The target is a DUF177 domain-containing protein from Gemmatimonadetes.

Target sequence: MSPRRASPPPDPAESARIGLAGLDAGPIERAFRVETPDESLGALPLPFEYVDIEVEIRKADGASVRARGTLGARATVECRRCLDPTRVRVRARWDALYRPPARVTPGEEGVWVLDAESGELDLAGPIREELWVQAPAWVECSPECPGLCPACGARVAEQPCRCPPPEPDARWAALEGLGGGSADASEGASEGAPEGEIP

Starting minibinder: MDEIFERIKEYILNEEVMEGLVERYLRKKGIDEEEFFEEYSLEELRERLNDFLEENKDNVLEIYRQYGEEKINDIAFLRVVKFLKVLLQ

Backbone model:
Amino acid sequence: MSPRRASPPPDPAESARIGLAGLDAGPIERAFRVETPDESLGALPLPFEYVDIEVEIRKADGASVRARGTLGARATVECRRCLDPTRVRVRARWDALYRPPARVTPGEEGVWVLDAESGELDLAGPIREELWVQAPAWVECSPECPGLCPACGARVAEQPCRCPPPEPDARWAALEGLGGGSADASEGASEGAPEGEIP
Amino acid sequence: MDEIFERIKEYILNEEVMEGLVERYLRKKGIDEEEFFEEYSLEELRERLNDFLEENKDNVLEIYRQYGEEKINDIAFLRVVKFLKVLLQ
């Protein structure tokens, strides 16, 4: 018995812009994969390898356009505790309203500008926003990850460390009570497997 | 660039702007706004957000370079989202 094969990935796209030709005749439906999300969508919370987008675009009241759909994204990043490569998946539904510039109030929540002259709808903004909202702030391989031994760097889960507890240093005792999270945080998006903390 | 950062920070920390951005996030996450604001006052949030922005000044400026001044509300929301995710972990 052959195993059931996974569905093929959506067709690749260079951007998240969708042509609006045919919108007067009915909704536009598209499914595609953005394979370089950091170039196409702008600053993202994780180094997503791709973003799969499904969208339905409809006319709405007042010359507005509504885009609704789903997204699915995947990144591989280091666990913030033990540094193991960890797969992160984000799946979400999203919804965006686009209005002509004359009908957009500056600062209005959840409304995007419709560039009628382009003949296209740019989905980058709403998708980027949803990825930021839904992505985890910290990436851990499991909620119970014990991390690394602070004395020797060994993975605690693989073998118990034999290191003795470090003796307090007089300088360290003077610093008692300061939060000690080592800040190996990356600034902005990075290539490869960043640490589990995002900018 | 210090002047740009201070403008962005003043925009975000305006009470009406900050409250709106926080509420937008809470609605997207389905977090009860009344419970949230009972635990975190607007004054406390403003102070913590100011500290967060100062500690992450370079990230703010890098995003500004990508988006530009006309997208300041988008920049603001992304920074508030990161702040709230850290706060609520």

All structures and effects on binding described here are computed, and none has been measured.

The first mutant carries V17I, at a position in binder helix 2 that has no steady contact with the target. Computed binding is essentially unchanged. Isoleucine makes no lasting contact either, so its extra methyl group probably has nothing to act on. The starting design remains the template, the best design so far, on which each mutant is built and against which it is judged.

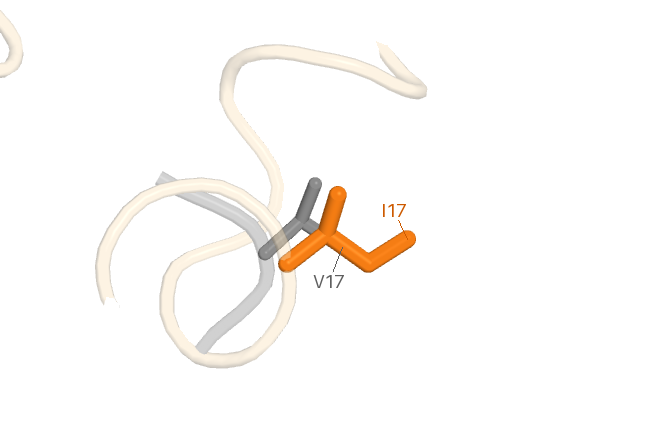
V17I, with the old side chain in gray and the new one in orange; target residues are blue in close-ups, but none is near enough to be drawn here. In every panel, a dashed line is a polar contact in that particular model; the text goes by what most predictions agree on, which may be fewer bonds.

K82V replaces a helix 5 lysine that lies against target I198 and P199 and hydrogen-bonds to the I198 backbone. The calculation has no clear preference, and the template keeps K82. Valine rests on target W132 instead, while binder K28 gains a salt bridge to target E129. These gains may offset the lost contacts.

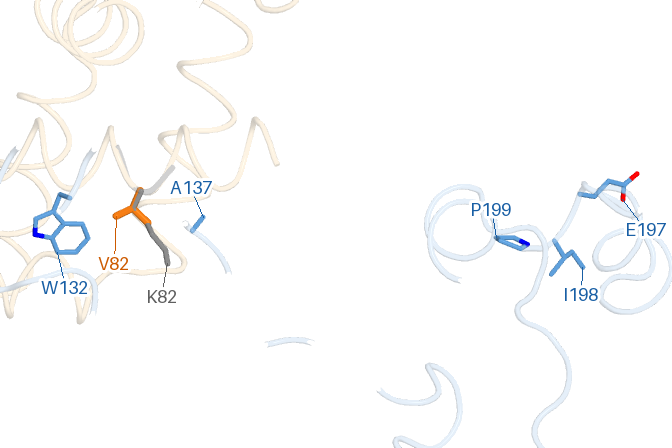
K82V with target W132, A137, I198 and P199.

In helix 2, K28 forms a salt bridge with target E130 and leans on target V133. The mutation K28Y is strongly disfavored by the calculation. The binder can no longer be placed reliably, so there are no new contacts to read. Losing the positive charge beside a glutamate is a likely cause, though the bulk of the ring may also matter.

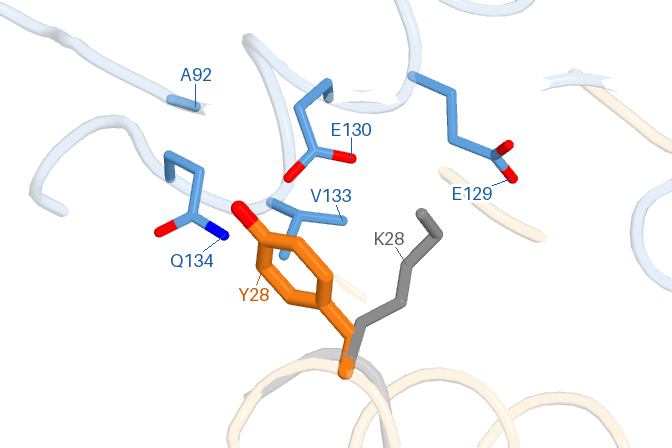
K28Y overlaid on the template's pose, near target E129, E130, V133 and Q134.

K28H puts a smaller ring in place of the same lysine, next to target E130 and V133. Computed binding goes down sharply, and the binding mode is uncertain. Histidine is shorter than lysine and mostly uncharged at neutral pH. Taken with the tyrosine result, this suggests that the site needs a flexible, positively charged side chain.

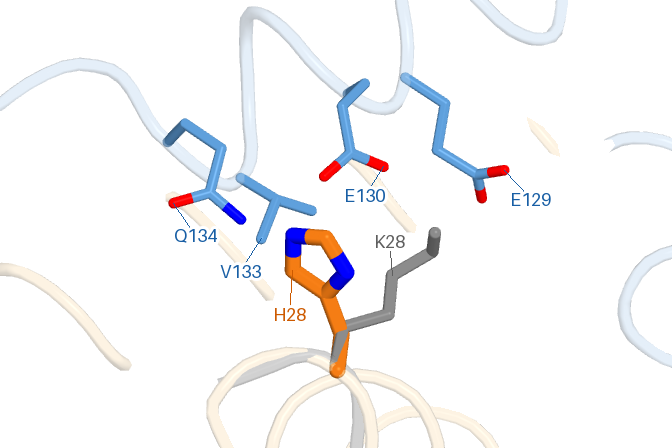
K28H overlaid on the template's pose, near target E129, E130, V133 and Q134.

A double mutant combines K28Y with Y67S, changing both the partner of target E130 and a helix 4 tyrosine that lies against target R128 and hydrogen-bonds to it. It underperforms badly in silico and yields no dependable model of the complex. K28Y alone is enough for a loss of this kind, so the effect of Y67S cannot be separated out.

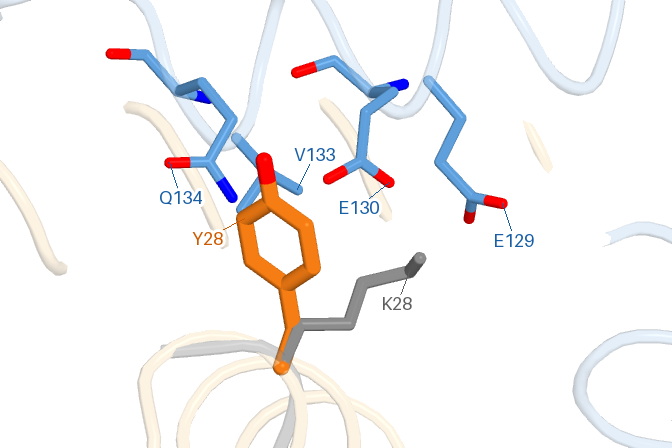
K28Y of the double mutant, overlaid on the template's pose, with target E129, E130, V133 and Q134.

K85L changes a helix 5 lysine that hydrogen-bonds to the backbone of target V133 and A135 and touches V133 and A137. The mutation is predicted to destabilize the complex, and the binder's position becomes unclear. Leucine keeps a hydrocarbon surface but has no side-chain donor, so it probably leaves the carbonyls at the end of the target helix without a partner.

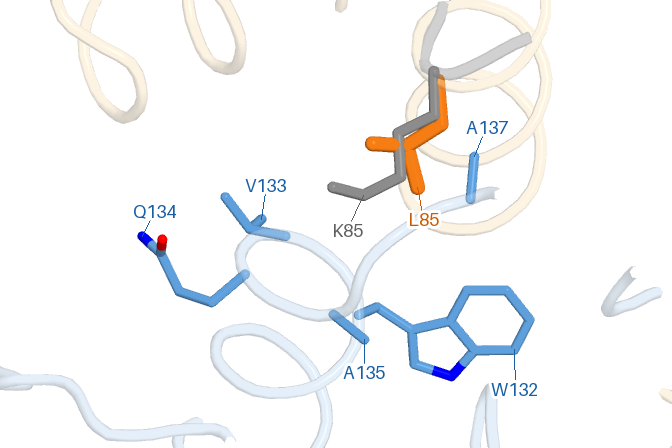
K85L placed on the template's pose, with target W132, V133, A135 and A137.

R27K keeps the positive charge of a helix 2 residue that forms a salt bridge with target E109. Computed binding drops steeply, with no trustworthy arrangement of the two chains. Charge alone seems insufficient in this template, where the longer reach or broader hydrogen-bonding group of arginine may be needed.

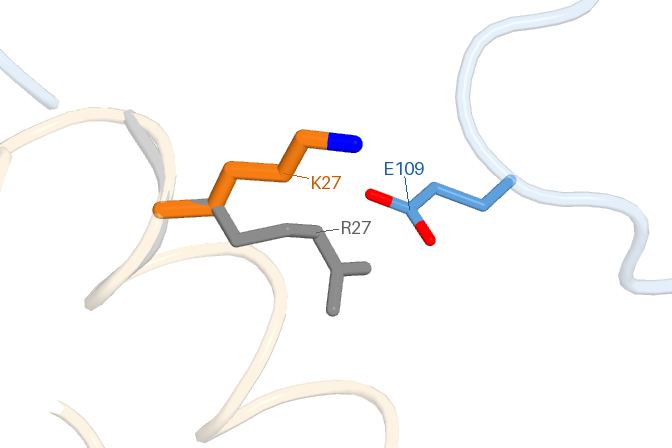
R27K placed on the template's pose, beside target E109.

At the binder's C-terminus, Q89 rests against target A137 and W138. Q89V is predicted to destabilize the complex severely. The mutant has no well-defined placement, so any reason is tentative, but a short, branched valine may be unable to lie along the tryptophan as glutamine does.

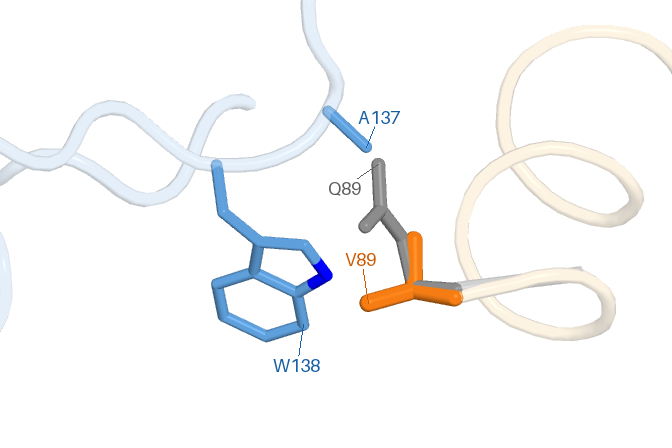
Q89V placed on the template's pose, with target A137 and W138.

Y67W and D74S are made together, still on the starting design. Binder Y67 contacts and hydrogen-bonds to target R128, while D74 in helix 5 only grazes target W112. The pair is favored by the calculation and becomes the template. W67 lies against target A43 and R128, and S74 lightly brushes target W112, R128 and E129. Binder R24 gains a salt bridge to target E109 as binder R27 loses its own, and binder Q89 gains a hydrogen bond to target W138. Added nonpolar contact at 67 could help, as could removing a negative charge near target E129, but neither mutation is tested alone.

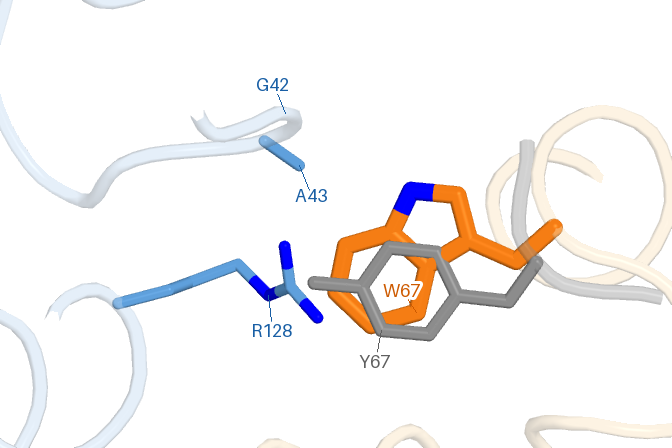
Y67W with target G42, A43 and R128.

K82T alters a lysine that, in this template, makes only glancing contact with target W132. The mutant performs about the same in silico and is not kept. Threonine skims target W132 and G196. Binder K85 adds a hydrogen bond to the target W132 backbone, while binder R24 loses its bridge to target E109. As with valine, the result suggests that little depends on lysine here.

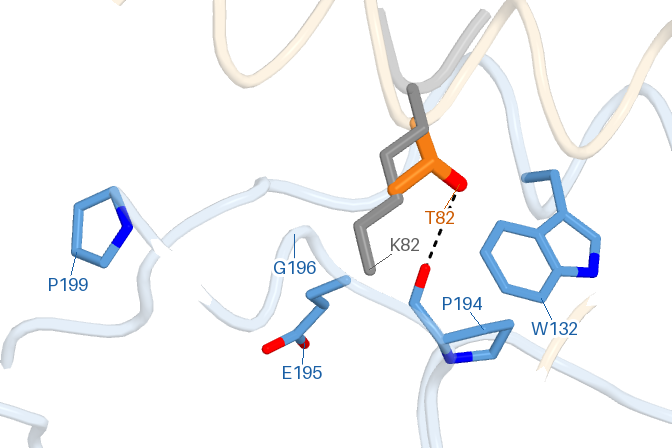
K82T with target W132, P194, E195, G196 and P199.

R24V removes a helix 2 arginine that lies against target E109 and G110 and forms salt bridges with both E109 and E129. The calculation strongly disfavors it and finds no convincing fit on the target. Valine is short and neutral, so it presumably cannot link the target's acidic loop to its helix.

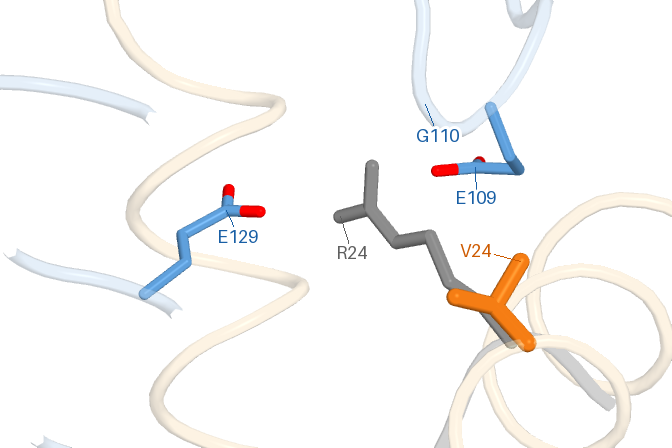
R24V superposed on the template's pose, with target E109, G110 and E129.

V81W enlarges a helix 5 residue that sits against target W132 and V133. Computed binding falls a long way, and the geometry of the complex is left unresolved. Both side chains are hydrophobic, which points to size: an indole probably does not fit where valine nestles against the target helix.

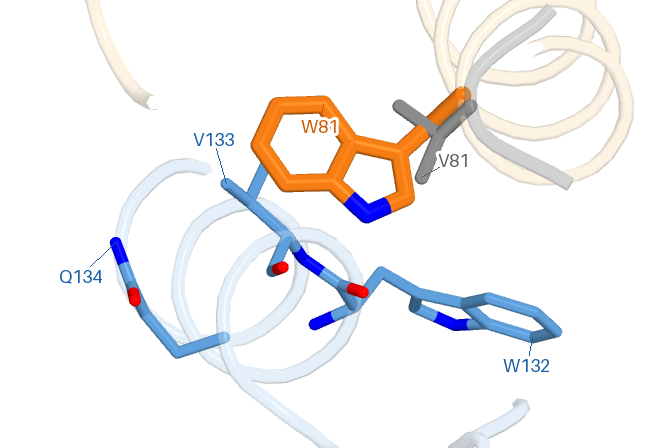
V81W superposed on the template's pose, with target W132, V133 and Q134.

N73D introduces a negative charge at a helix 5 position in marginal contact with target G107. Predicted stability holds level, and the template is unchanged. Aspartate makes no persistent contact, so this position is probably too peripheral for the charge to count.

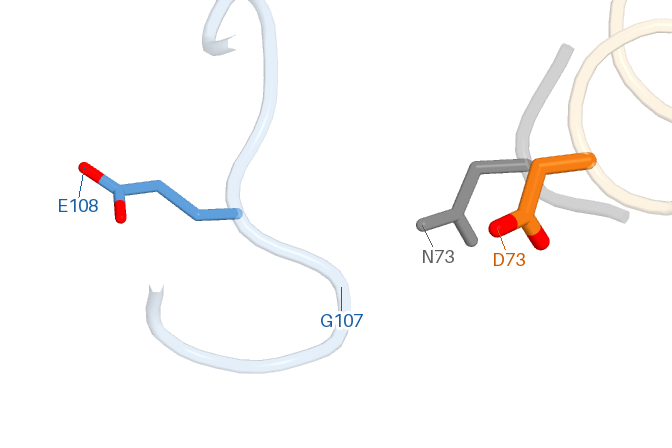
N73D with target G107 and E108.

R24Y puts an aromatic ring in place of the arginine that bridges target E109 and E129. This mutant underperforms by a wide margin in silico, and its contacts cannot be assigned with confidence. Neither a small nor a large neutral residue stands in for R24, which suggests that the salt bridges are what matter.

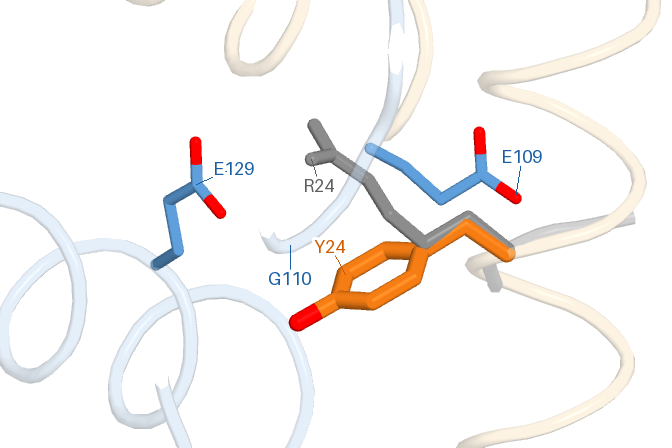
R24Y superposed on the template's pose, with target E109, G110 and E129.

L21K changes a helix 2 leucine that only just reaches target E109. Computed binding goes up, and the mutation joins Y67W and D74S in the template. K21 forms a salt bridge with target E109, and the binder shifts on the target. The likely benefit is that a charged partner now faces the acidic loop where a nonpolar residue offered little.

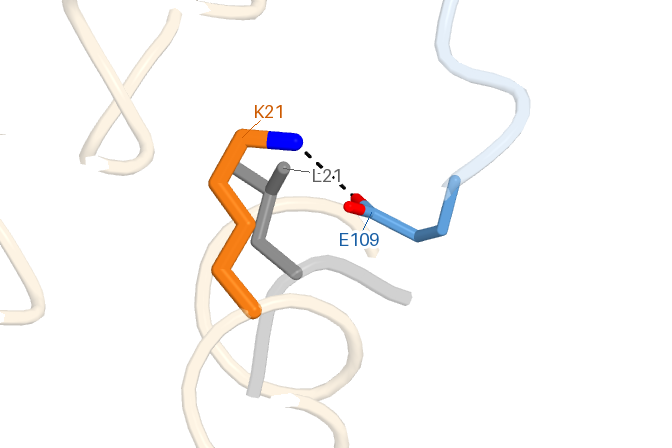
L21K beside target E109.

W67L trades the helix 4 tryptophan, which contacts target A43 and R128, for a smaller aliphatic residue. It is predicted to stabilize the complex greatly and is carried forward. Leucine touches the same target residues, but the binder settles into a different position. Binder I63 now meets target A43 and W132, and binder N59 meets target P199, while binder K29 leaves target V133. Leucine may keep the nonpolar contact that tryptophan supplied while letting the rest of helix 4 sit closer.

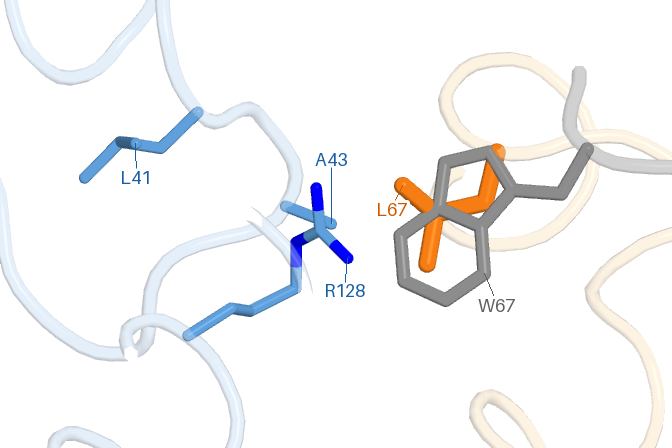
W67L with target L41, A43 and R128.

R79A trims a helix 5 arginine that hydrogen-bonds to the backbone of target P199. Computed binding hardly moves, so the template keeps R79. Alanine has no steady contact with the target, and binder K29 returns to target V133. The lost bond involves the target's terminal residue, which may be too mobile to offer much anchorage.

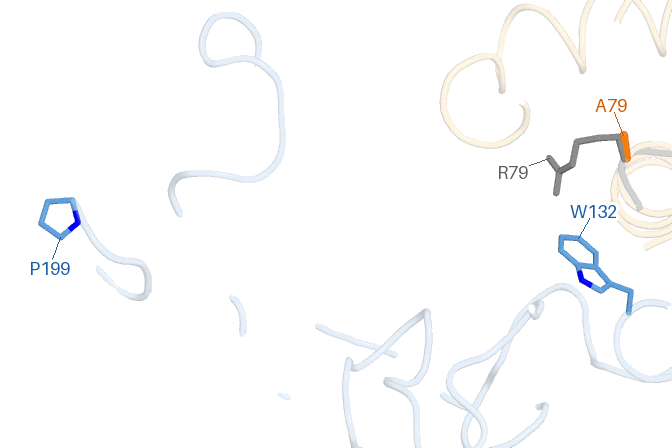
R79A with target W132 and P199.

The best design carries L21K, Y67L and D74S relative to the start. It far outperforms the starting design in silico, and its interface is predicted with confidence.

Final sequence: MDEIFERIKEYILNEEVMEGKVERYLRKKGIDEEEFFEEYSLEELRERLNDFLEENKDNVLEIYRQLGEEKINSIAFLRVVKFLKVLLQ

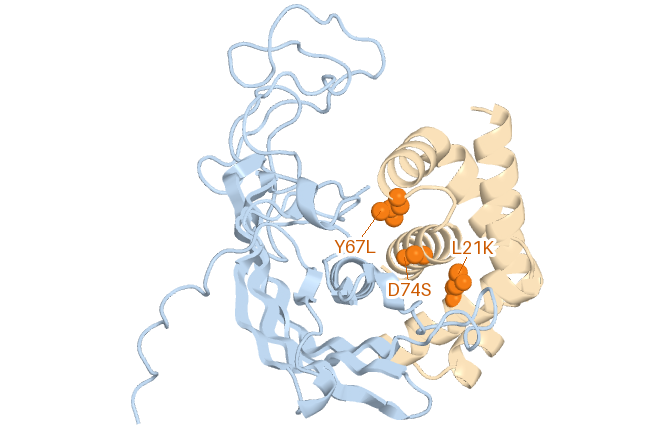
The whole final complex, with the target in pale blue, the binder in pale orange and the side chains that differ from the start as orange spheres.

Against this target, the predictions favor long, positively charged side chains along binder helix 2. K21 pairs with target E109, R24 with target E109 and E129, and K28 with target E130. Every replacement tried at 24 or 28 sharply lowers computed binding. Arginine is also preferred to lysine at binder position 27, although that comparison comes from the starting design and its salt bridge is absent from the final model.

Beside these charges, the predictions favor nonpolar residues of moderate size. Leucine suits binder position 67, against target A43 and R128, and valine suits position 81, against target W132 and V133. Tryptophan does far worse than these at both sites. Binder Y25, I63, F77 and L78 complete the packing around target W132 and V133, but are not themselves mutated. Binder S74 hydrogen-bonds to target E129 in the final model, though its separate contribution is unknown.

Where the target helix runs into a loop, the calculation prefers lysine at binder position 85 to donate hydrogen bonds to the target backbone, and glutamine at 89 against target W138. Binder positions 17, 73, 79 and 82 tolerate the mutations tried, even where a hydrogen bond to the target's tail is lost. The changes to avoid, on these predictions, are removing positive charge opposite the glutamates, crowding the nonpolar contacts with bulky rings, and making positions 85 or 89 aliphatic.